Substitutions in a minibinder against Wag31

The target is the cell wall synthesis protein Wag31 from Mycobacteriaceae.

Target sequence: MSAMSRVLTAEDVRNAEFSKPPIGKRGYDKKSVDDFLQLVARRLDGLGHLSADDVRNIGFPKPPMFQRGYDEDEVDALLDAVVATLEL

Starting binder sequence: MSRSERLFERIKELIERFQERLSDNPYMRGALLLLFRRLKKVEAEEGRAPTPEDVSRAFERVRPIVEENPELLEELEREIRRVVEEERRR

Here is the predicted structure of the unmutated complex.
């Protein structure tokens, strides 16, 4: 790709922050997202064999009762960017 | 609870018990989430419950992602295969 392309790095993923979900939605479980993003970061560092298809098809459980997780749209947007990065 | 829901609850319980035995390793936890998702996808895409062979294929995909704890993954694979086979025979 051209020199103007930007790709996510492992550090970008490790530093990602997500909002709470909108009122009335519970979002994605934070621990599950955080754990998967560690696997993503490892792959972006060139380790392991996580594929774009694995990322495309991941799903996360709801958080524990009375807890609000991460905003689903924001997590999904990051994962879409990860998929695009892995497919370059 | 449907037969499918019961199967996946049993698989989830096995995974949770094995997570207690794992070192503090987010890569393994992420890989096990991916494993669970792949088994759920068999139902969504093929319209049938996973078989023991589907379990083995899922583990073949997951094993190289983490490159750690092969003996624990083998034990978990055996347990999930057993649960899947038991639920098929009901």
């Amino acid at each position: 790709m051209s020199a103007m392309s930007r790709v996510l790095t492992a550090e970008d993923v490790r530093n990602a922050e997500f909002s709470k979900p909108p009122i009335g939605k519970r979002g994605y479980d934070k621990k599950s997202v955080d754990d998967f993003l560690q696997l993503v970061a490892r792959r972006l560092d060139g380790l392991g064999h996580l594929s774009a298809d694995d990322v495309r098809n991941i799903g996360f459980p709801k958080p524990p009762m009375f807890q609000r997780g991460y905003d689903e749209d924001e997590v999904d947007a990051l994962l879409d960017a990860v998929v695009a990065t892995l497919e370059l | 609870m449907s037969r499918s829901e019961r199967l996946f609850e049993r698989i989830k319980e096995l995974i949770e018990r094995f997570q207690e035995r794992l070192s503090d390793n987010p890569y393994m936890r992420g890989a096990l989430l991916l494993l669970f998702r792949r088994l759920k996808k068999v139902e969504a895409e093929e319209g049938r419950a996973p078989t023991p062979e589907d379990v083995s294929r899922a583990f073949e995909r997951v094993r190289p992602i983490v490159e750690e704890n092969p003996e624990l993954l083998e034990e978990l694979e055996r347990e999930i295969r057993r649960v899947v086979e038991e639920e098929r025979r009901r």

All structures and outcomes described here are computed, and none is measured by experiment.

Problem: Binder Y27, in helix 2, lies against target Q38, L39 and R42. What does Y27->S do?

Solution: Predicted binding is greatly improved, and this variant becomes the parent sequence. S27 still meets Q38 and L39, and binder P64 gains a backbone hydrogen bond with target H49. Removing the bulky ring probably lets the binder settle more closely.

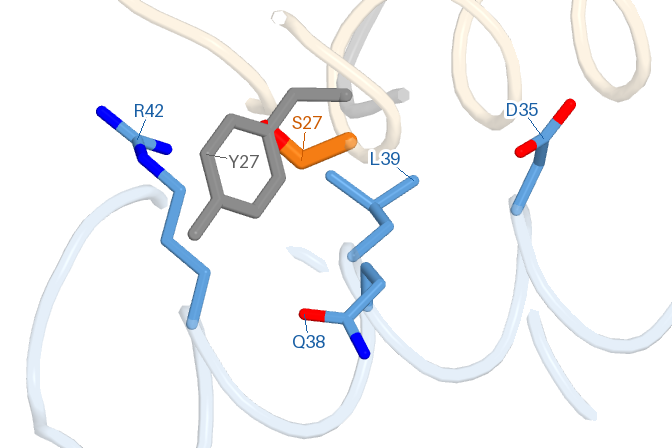
Y27->S, with the old side chain gray, the new one orange, and target D35, Q38, L39 and R42 blue. Here and below, any dashes link polar atoms that lie close in one sampled model; the text counts only contacts that most of the models share.

Problem: Binder S27 touches target Q38 and L39, and binder R38, also in helix 2, forms a salt bridge with target D54. How does S27->N/R38->Y fare?

Solution: Predicted binding is reduced. N27 keeps only L39, while Y38 hydrogen-bonds to D54 and touches target N57. Binder L33 loses target I58 and F60. The missing charge pair may matter, but either substitution could be responsible.

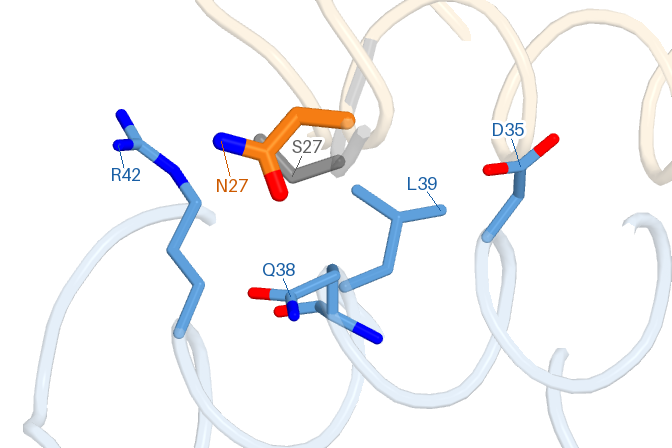
S27->N beside target D35, Q38, L39 and R42.

Problem: Binder R37, in helix 2, rests on G59 in a target loop. What follows from R37->M?

Solution: Predicted binding is sharply reduced, and the binder cannot be placed reliably on the target. Methionine lacks arginine's polar tip, but there are no contacts to confirm that explanation.

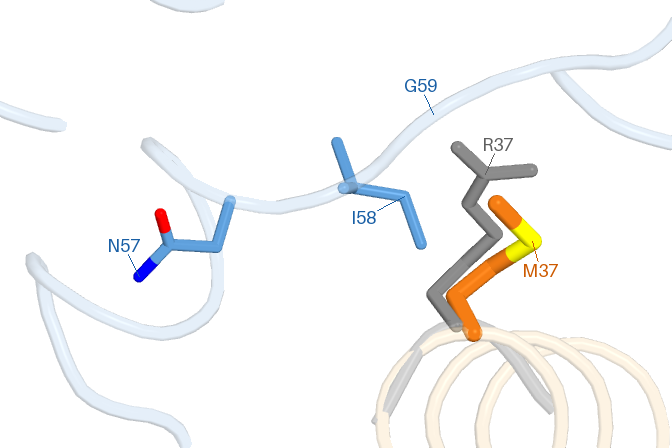
R37->M near target N57, I58 and G59.

Problem: Binder K12 in helix 1 and F36 in helix 2 make no lasting target contact. Does K12->F/F36->Y matter?

Solution: Predicted binding is improved, and both substitutions enter the parent sequence. F12 grazes target P61, Y36 has no steady partner, and binder R61 loses its salt bridge to target D54. Aromatic rings pair well with proline, which may help, though neither substitution is tested alone.

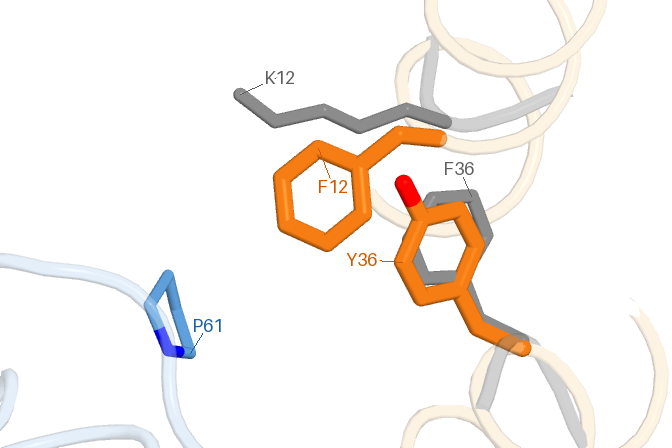
K12->F/F36->Y with target P61.

Problem: Binder Q19, in helix 1, has no consistent partner on the target. What is the effect of Q19->R?

Solution: The variant has greatly reduced predicted binding. R19 forms a salt bridge with target D35, but binder P26, S27 and L33 lose target D35, Q38 and I58, respectively. The new pair seems to disturb the seating of helix 2.

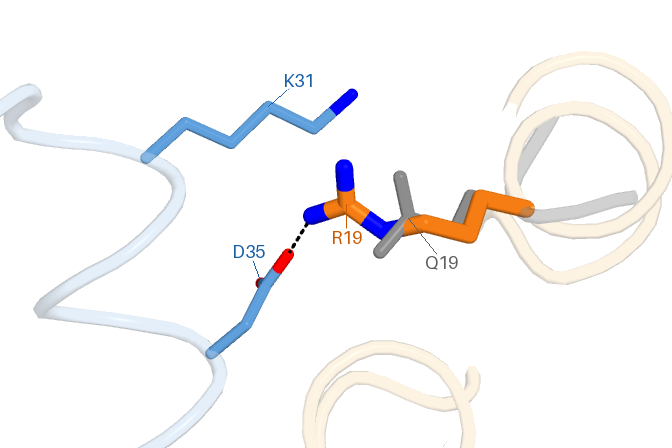
Q19->R beside target K31 and D35.

Problem: Binder A31, in helix 2, lightly touches target L39, while binder Q19 has no steady contact. What happens with Q19->R/A31->L?

Solution: Predicted binding is again greatly reduced. L31 still only brushes L39. R19 pairs with target D35, which binder P26 loses, and binder S27 leaves target Q38 and L39. Leucine apparently cannot offset the arginine.

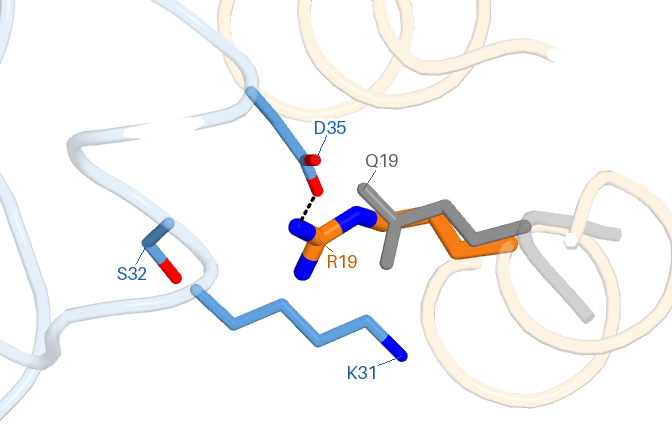
Q19->R with target K31, S32 and D35.

Problem: In the current parent sequence, binder R37 lies against target I58 and G59. How does R37->A compare?

Solution: There is a large reduction in predicted binding. A37 reaches only I58. Despite some new packing elsewhere, binder L33 loses target I58 and F60, and binder P64 loses its backbone bond to target H49. Alanine is probably too small to support the loop around G59.

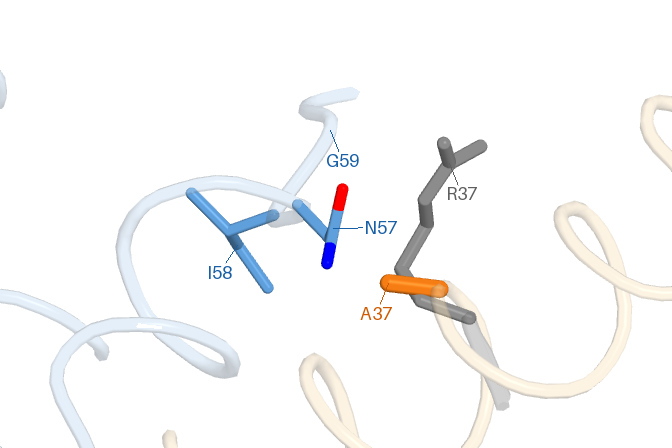
R37->A beside target N57, I58 and G59.

Problem: Binder R29, in helix 2, forms a salt bridge with target D35 and sits near the like charge of target K31. What does R29->N bring?

Solution: Predicted binding is strongly reduced. N29 touches and hydrogen-bonds to D35, and binder S27 loses target Q38. The salt bridge appears to be worth more than relief from the nearby repulsion.

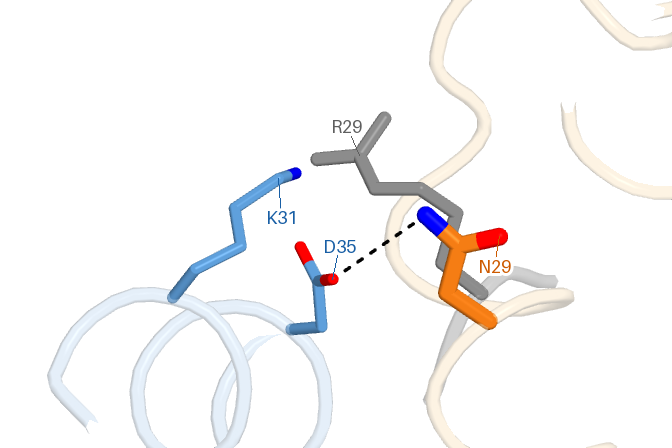
R29->N with target K31 and D35.

Problem: Binder Q19 lacks a steady contact, and binder R37 touches target I58 and G59. How does the combination Q19->R/R37->A behave?

Solution: As with each substitution alone, predicted binding is greatly reduced. R19 pairs with target D35, A37 keeps only I58, and binder P26, S27 and L33 each lose a partner. New contacts, such as binder L34 with target F36, apparently do not compensate.

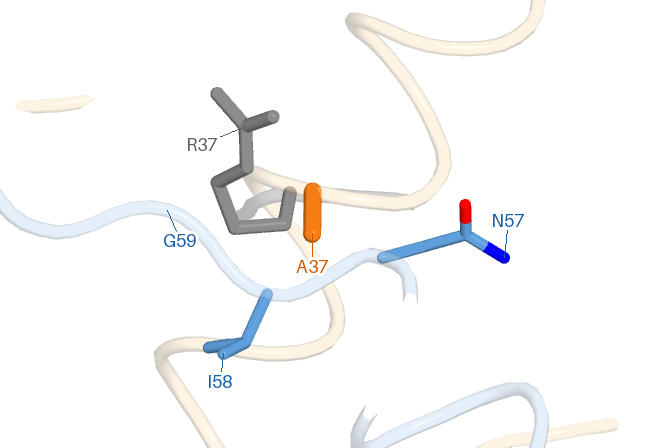
R37->A near target N57, I58 and G59.

Problem: Binder R37 meets target I58 and G59 with a long, flexible side chain. What does R37->Y change?

Solution: Predicted binding is improved, so Y37 joins the parent sequence. It lies against target G59 and F60, and binder L33 gains target S32. A flat ring probably suits the exposed glycine backbone and the neighboring phenylalanine.

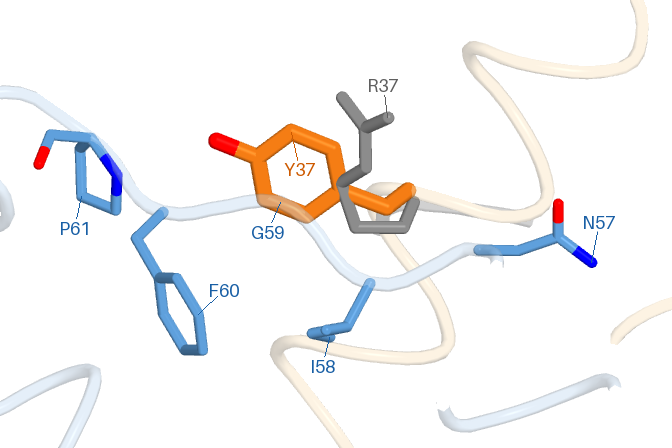
R37->Y along target N57, I58, G59, F60 and P61.

Problem: Binder P26, in helix 2, contacts target D35 and Q38, and binder loop residue E68 skims target R42. What comes of P26->V/E68->G?

Solution: Predicted binding is heavily reduced. V26 keeps both partners, while G68 has none. Binder L33 loses target I58, and binder P64 loses its hydrogen bonds to target H49. Both substitutions add backbone freedom, so either may loosen the fit.

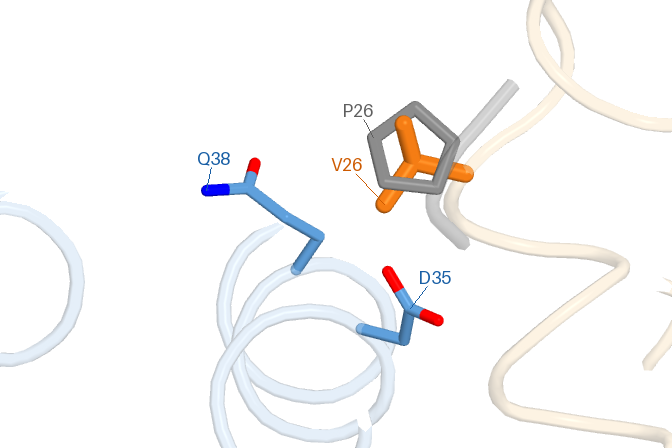
P26->V beside target D35 and Q38.

Problem: Binder R29 pairs with target D35, and binder L34, in helix 2, rests against target D54 and I58. How does R29->E/L34->K fare?

Solution: Predicted binding is greatly reduced, with no dependable model of the complex. Glutamate would likely repel D35, and lysine would put a charge against nonpolar I58, but their effects cannot be separated.

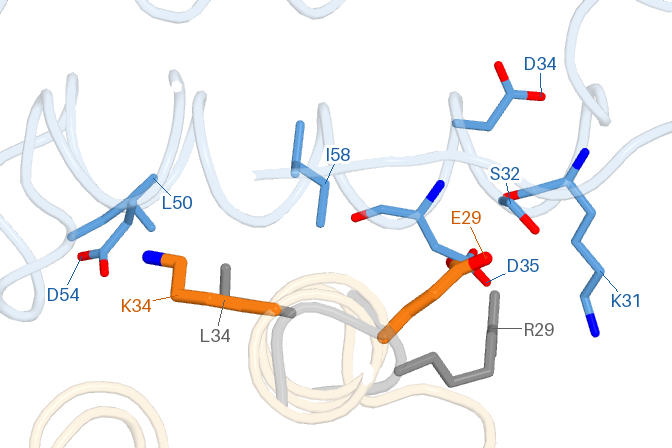
R29->E/L34->K laid onto the parent's pose, with target K31, D35, L50, D54 and I58.

Problem: Binder G30, in helix 2, makes faint contact with target D35, F36 and L39. What is the effect of G30->N?

Solution: This substitution sharply reduces predicted binding, and no convincing bound arrangement emerges. The two helices probably approach too closely here to admit asparagine's side chain.

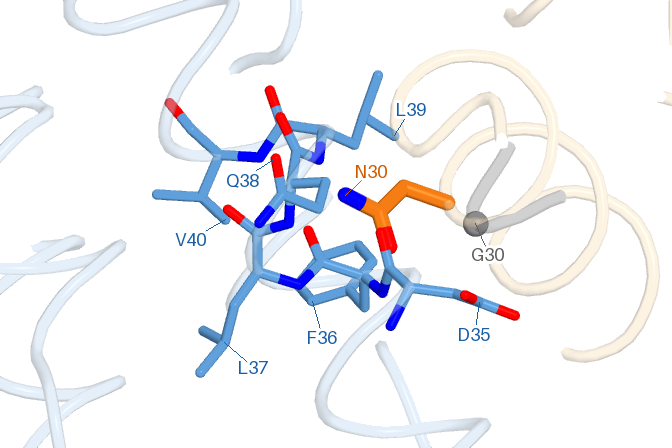
G30->N laid onto the parent's pose, facing target residues D35 through V40.

Problem: Binder Y37 covers target G59 and F60, while binder K41, a turn further along, touches and hydrogen-bonds to target N57. What happens with Y37->F/K41->I?

Solution: Predicted binding is greatly reduced. F37 retains only G59, and I41 touches N57 without a hydrogen bond. Each substitution removes a polar tip, and either loss could explain the result.

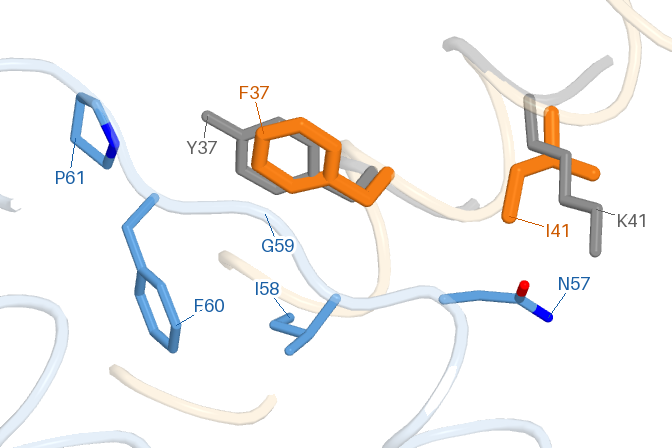
Y37->F/K41->I along target residues N57 through P61.

Problem: Binder F12 now rests on target P61, and binder L33, in helix 2, contacts target S32, I58 and F60. What does F12->M/L33->I do?

Solution: The variant shows reduced predicted binding. M12 has no lasting contact, and I33 keeps only S32. Lost nonpolar packing against the target loop is the likely cause, through either position or both.

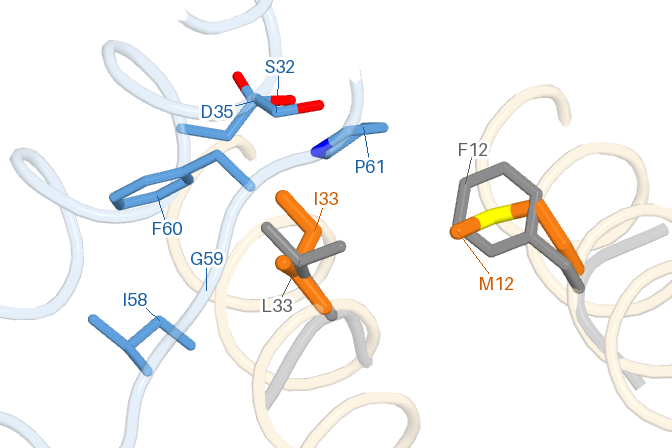
F12->M/L33->I with target S32, I58, F60 and P61.

Problem: Binder loop residue E67 just reaches target G48 and H49. Does E67->H make a difference?

Solution: Predicted binding is reduced. H67 brushes only H49, and binder P64 loses its hydrogen bond to that residue's backbone. Histidine may shift the binder loop enough to disrupt this pairing.

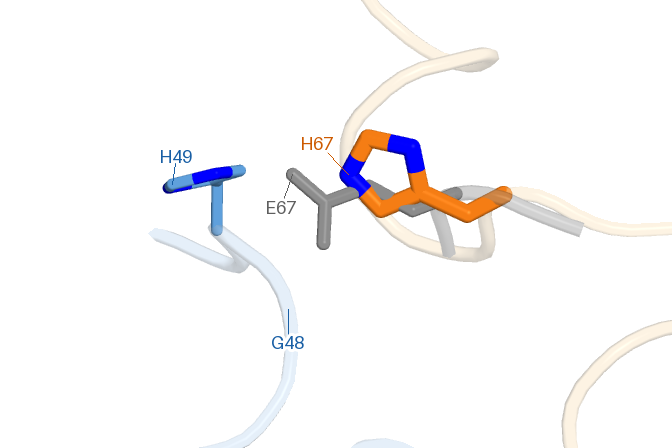
E67->H beside target G48 and H49.

Problem: Binder R29 forms its salt bridge with target D35, and binder I65, in helix 3, sits against target L39 and L50. What follows from R29->G/I65->K?

Solution: Predicted binding is strongly reduced, and the binder's placement becomes uncertain. Glycine removes the charge pair, and lysine would bring a charge against two leucines; either could be enough.

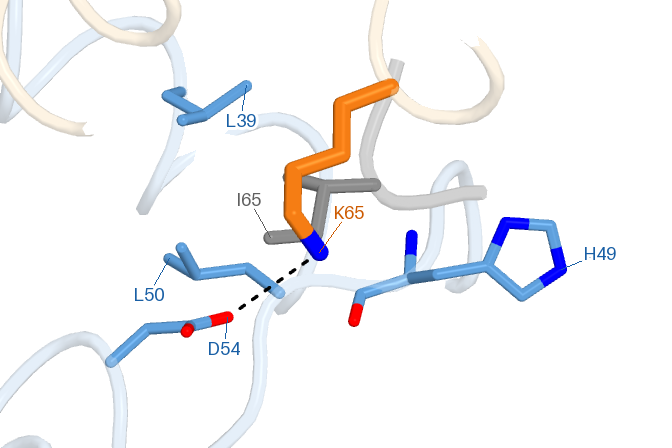
I65->K near target L39, H49, L50 and D54.

The best design carries Y27->S/K12->F/F36->Y/R37->Y. Its predicted binding is greatly improved over the start, and its interface is modelled with confidence.

Final binder sequence: MSRSERLFERIFELIERFQERLSDNPSMRGALLLLYYRLKKVEAEEGRAPTPEDVSRAFERVRPIVEENPELLEELEREIRRVVEEERRR

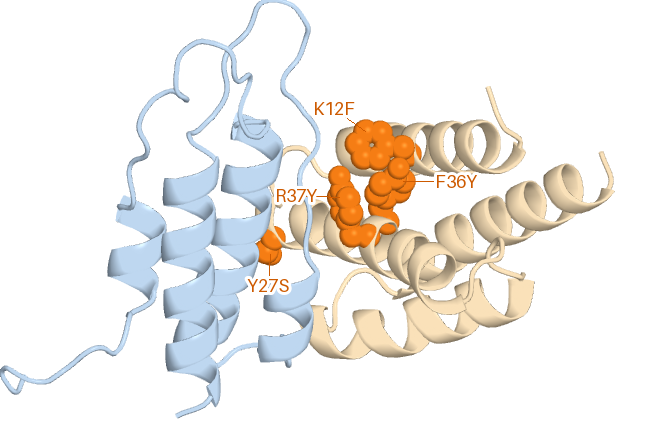
The final complex, with the target pale blue, the binder pale orange and the side chains that differ from the start as orange spheres.

The predictions favor an interface carried mainly by binder helix 2. Against the target helix bearing D35, Q38 and L39, they favor a small serine at binder position 27, glycine at 30 and arginine at 29 for the salt bridge, with P26 retained. Against the target loop from I58 to P61, tyrosine is the best residue tried at binder position 37, supported by nonpolar L33, L34 and F12. Binder R38 and K41 supply polar partners for target D54 and N57. In helix 3, binder I65 covers target L39 and L50, and binder P64 bonds through its backbone to target H49. Support for binder positions 12, 26, 33, 34, 38, 41 and 65 comes only from contacts and paired substitutions.

The predictions disfavor a bulky ring at binder position 27, asparagine at 29 or 30, alanine or methionine at 37, and histidine at 67. They also disfavor arginine at 19, whose new salt bridge comes at the cost of existing packing.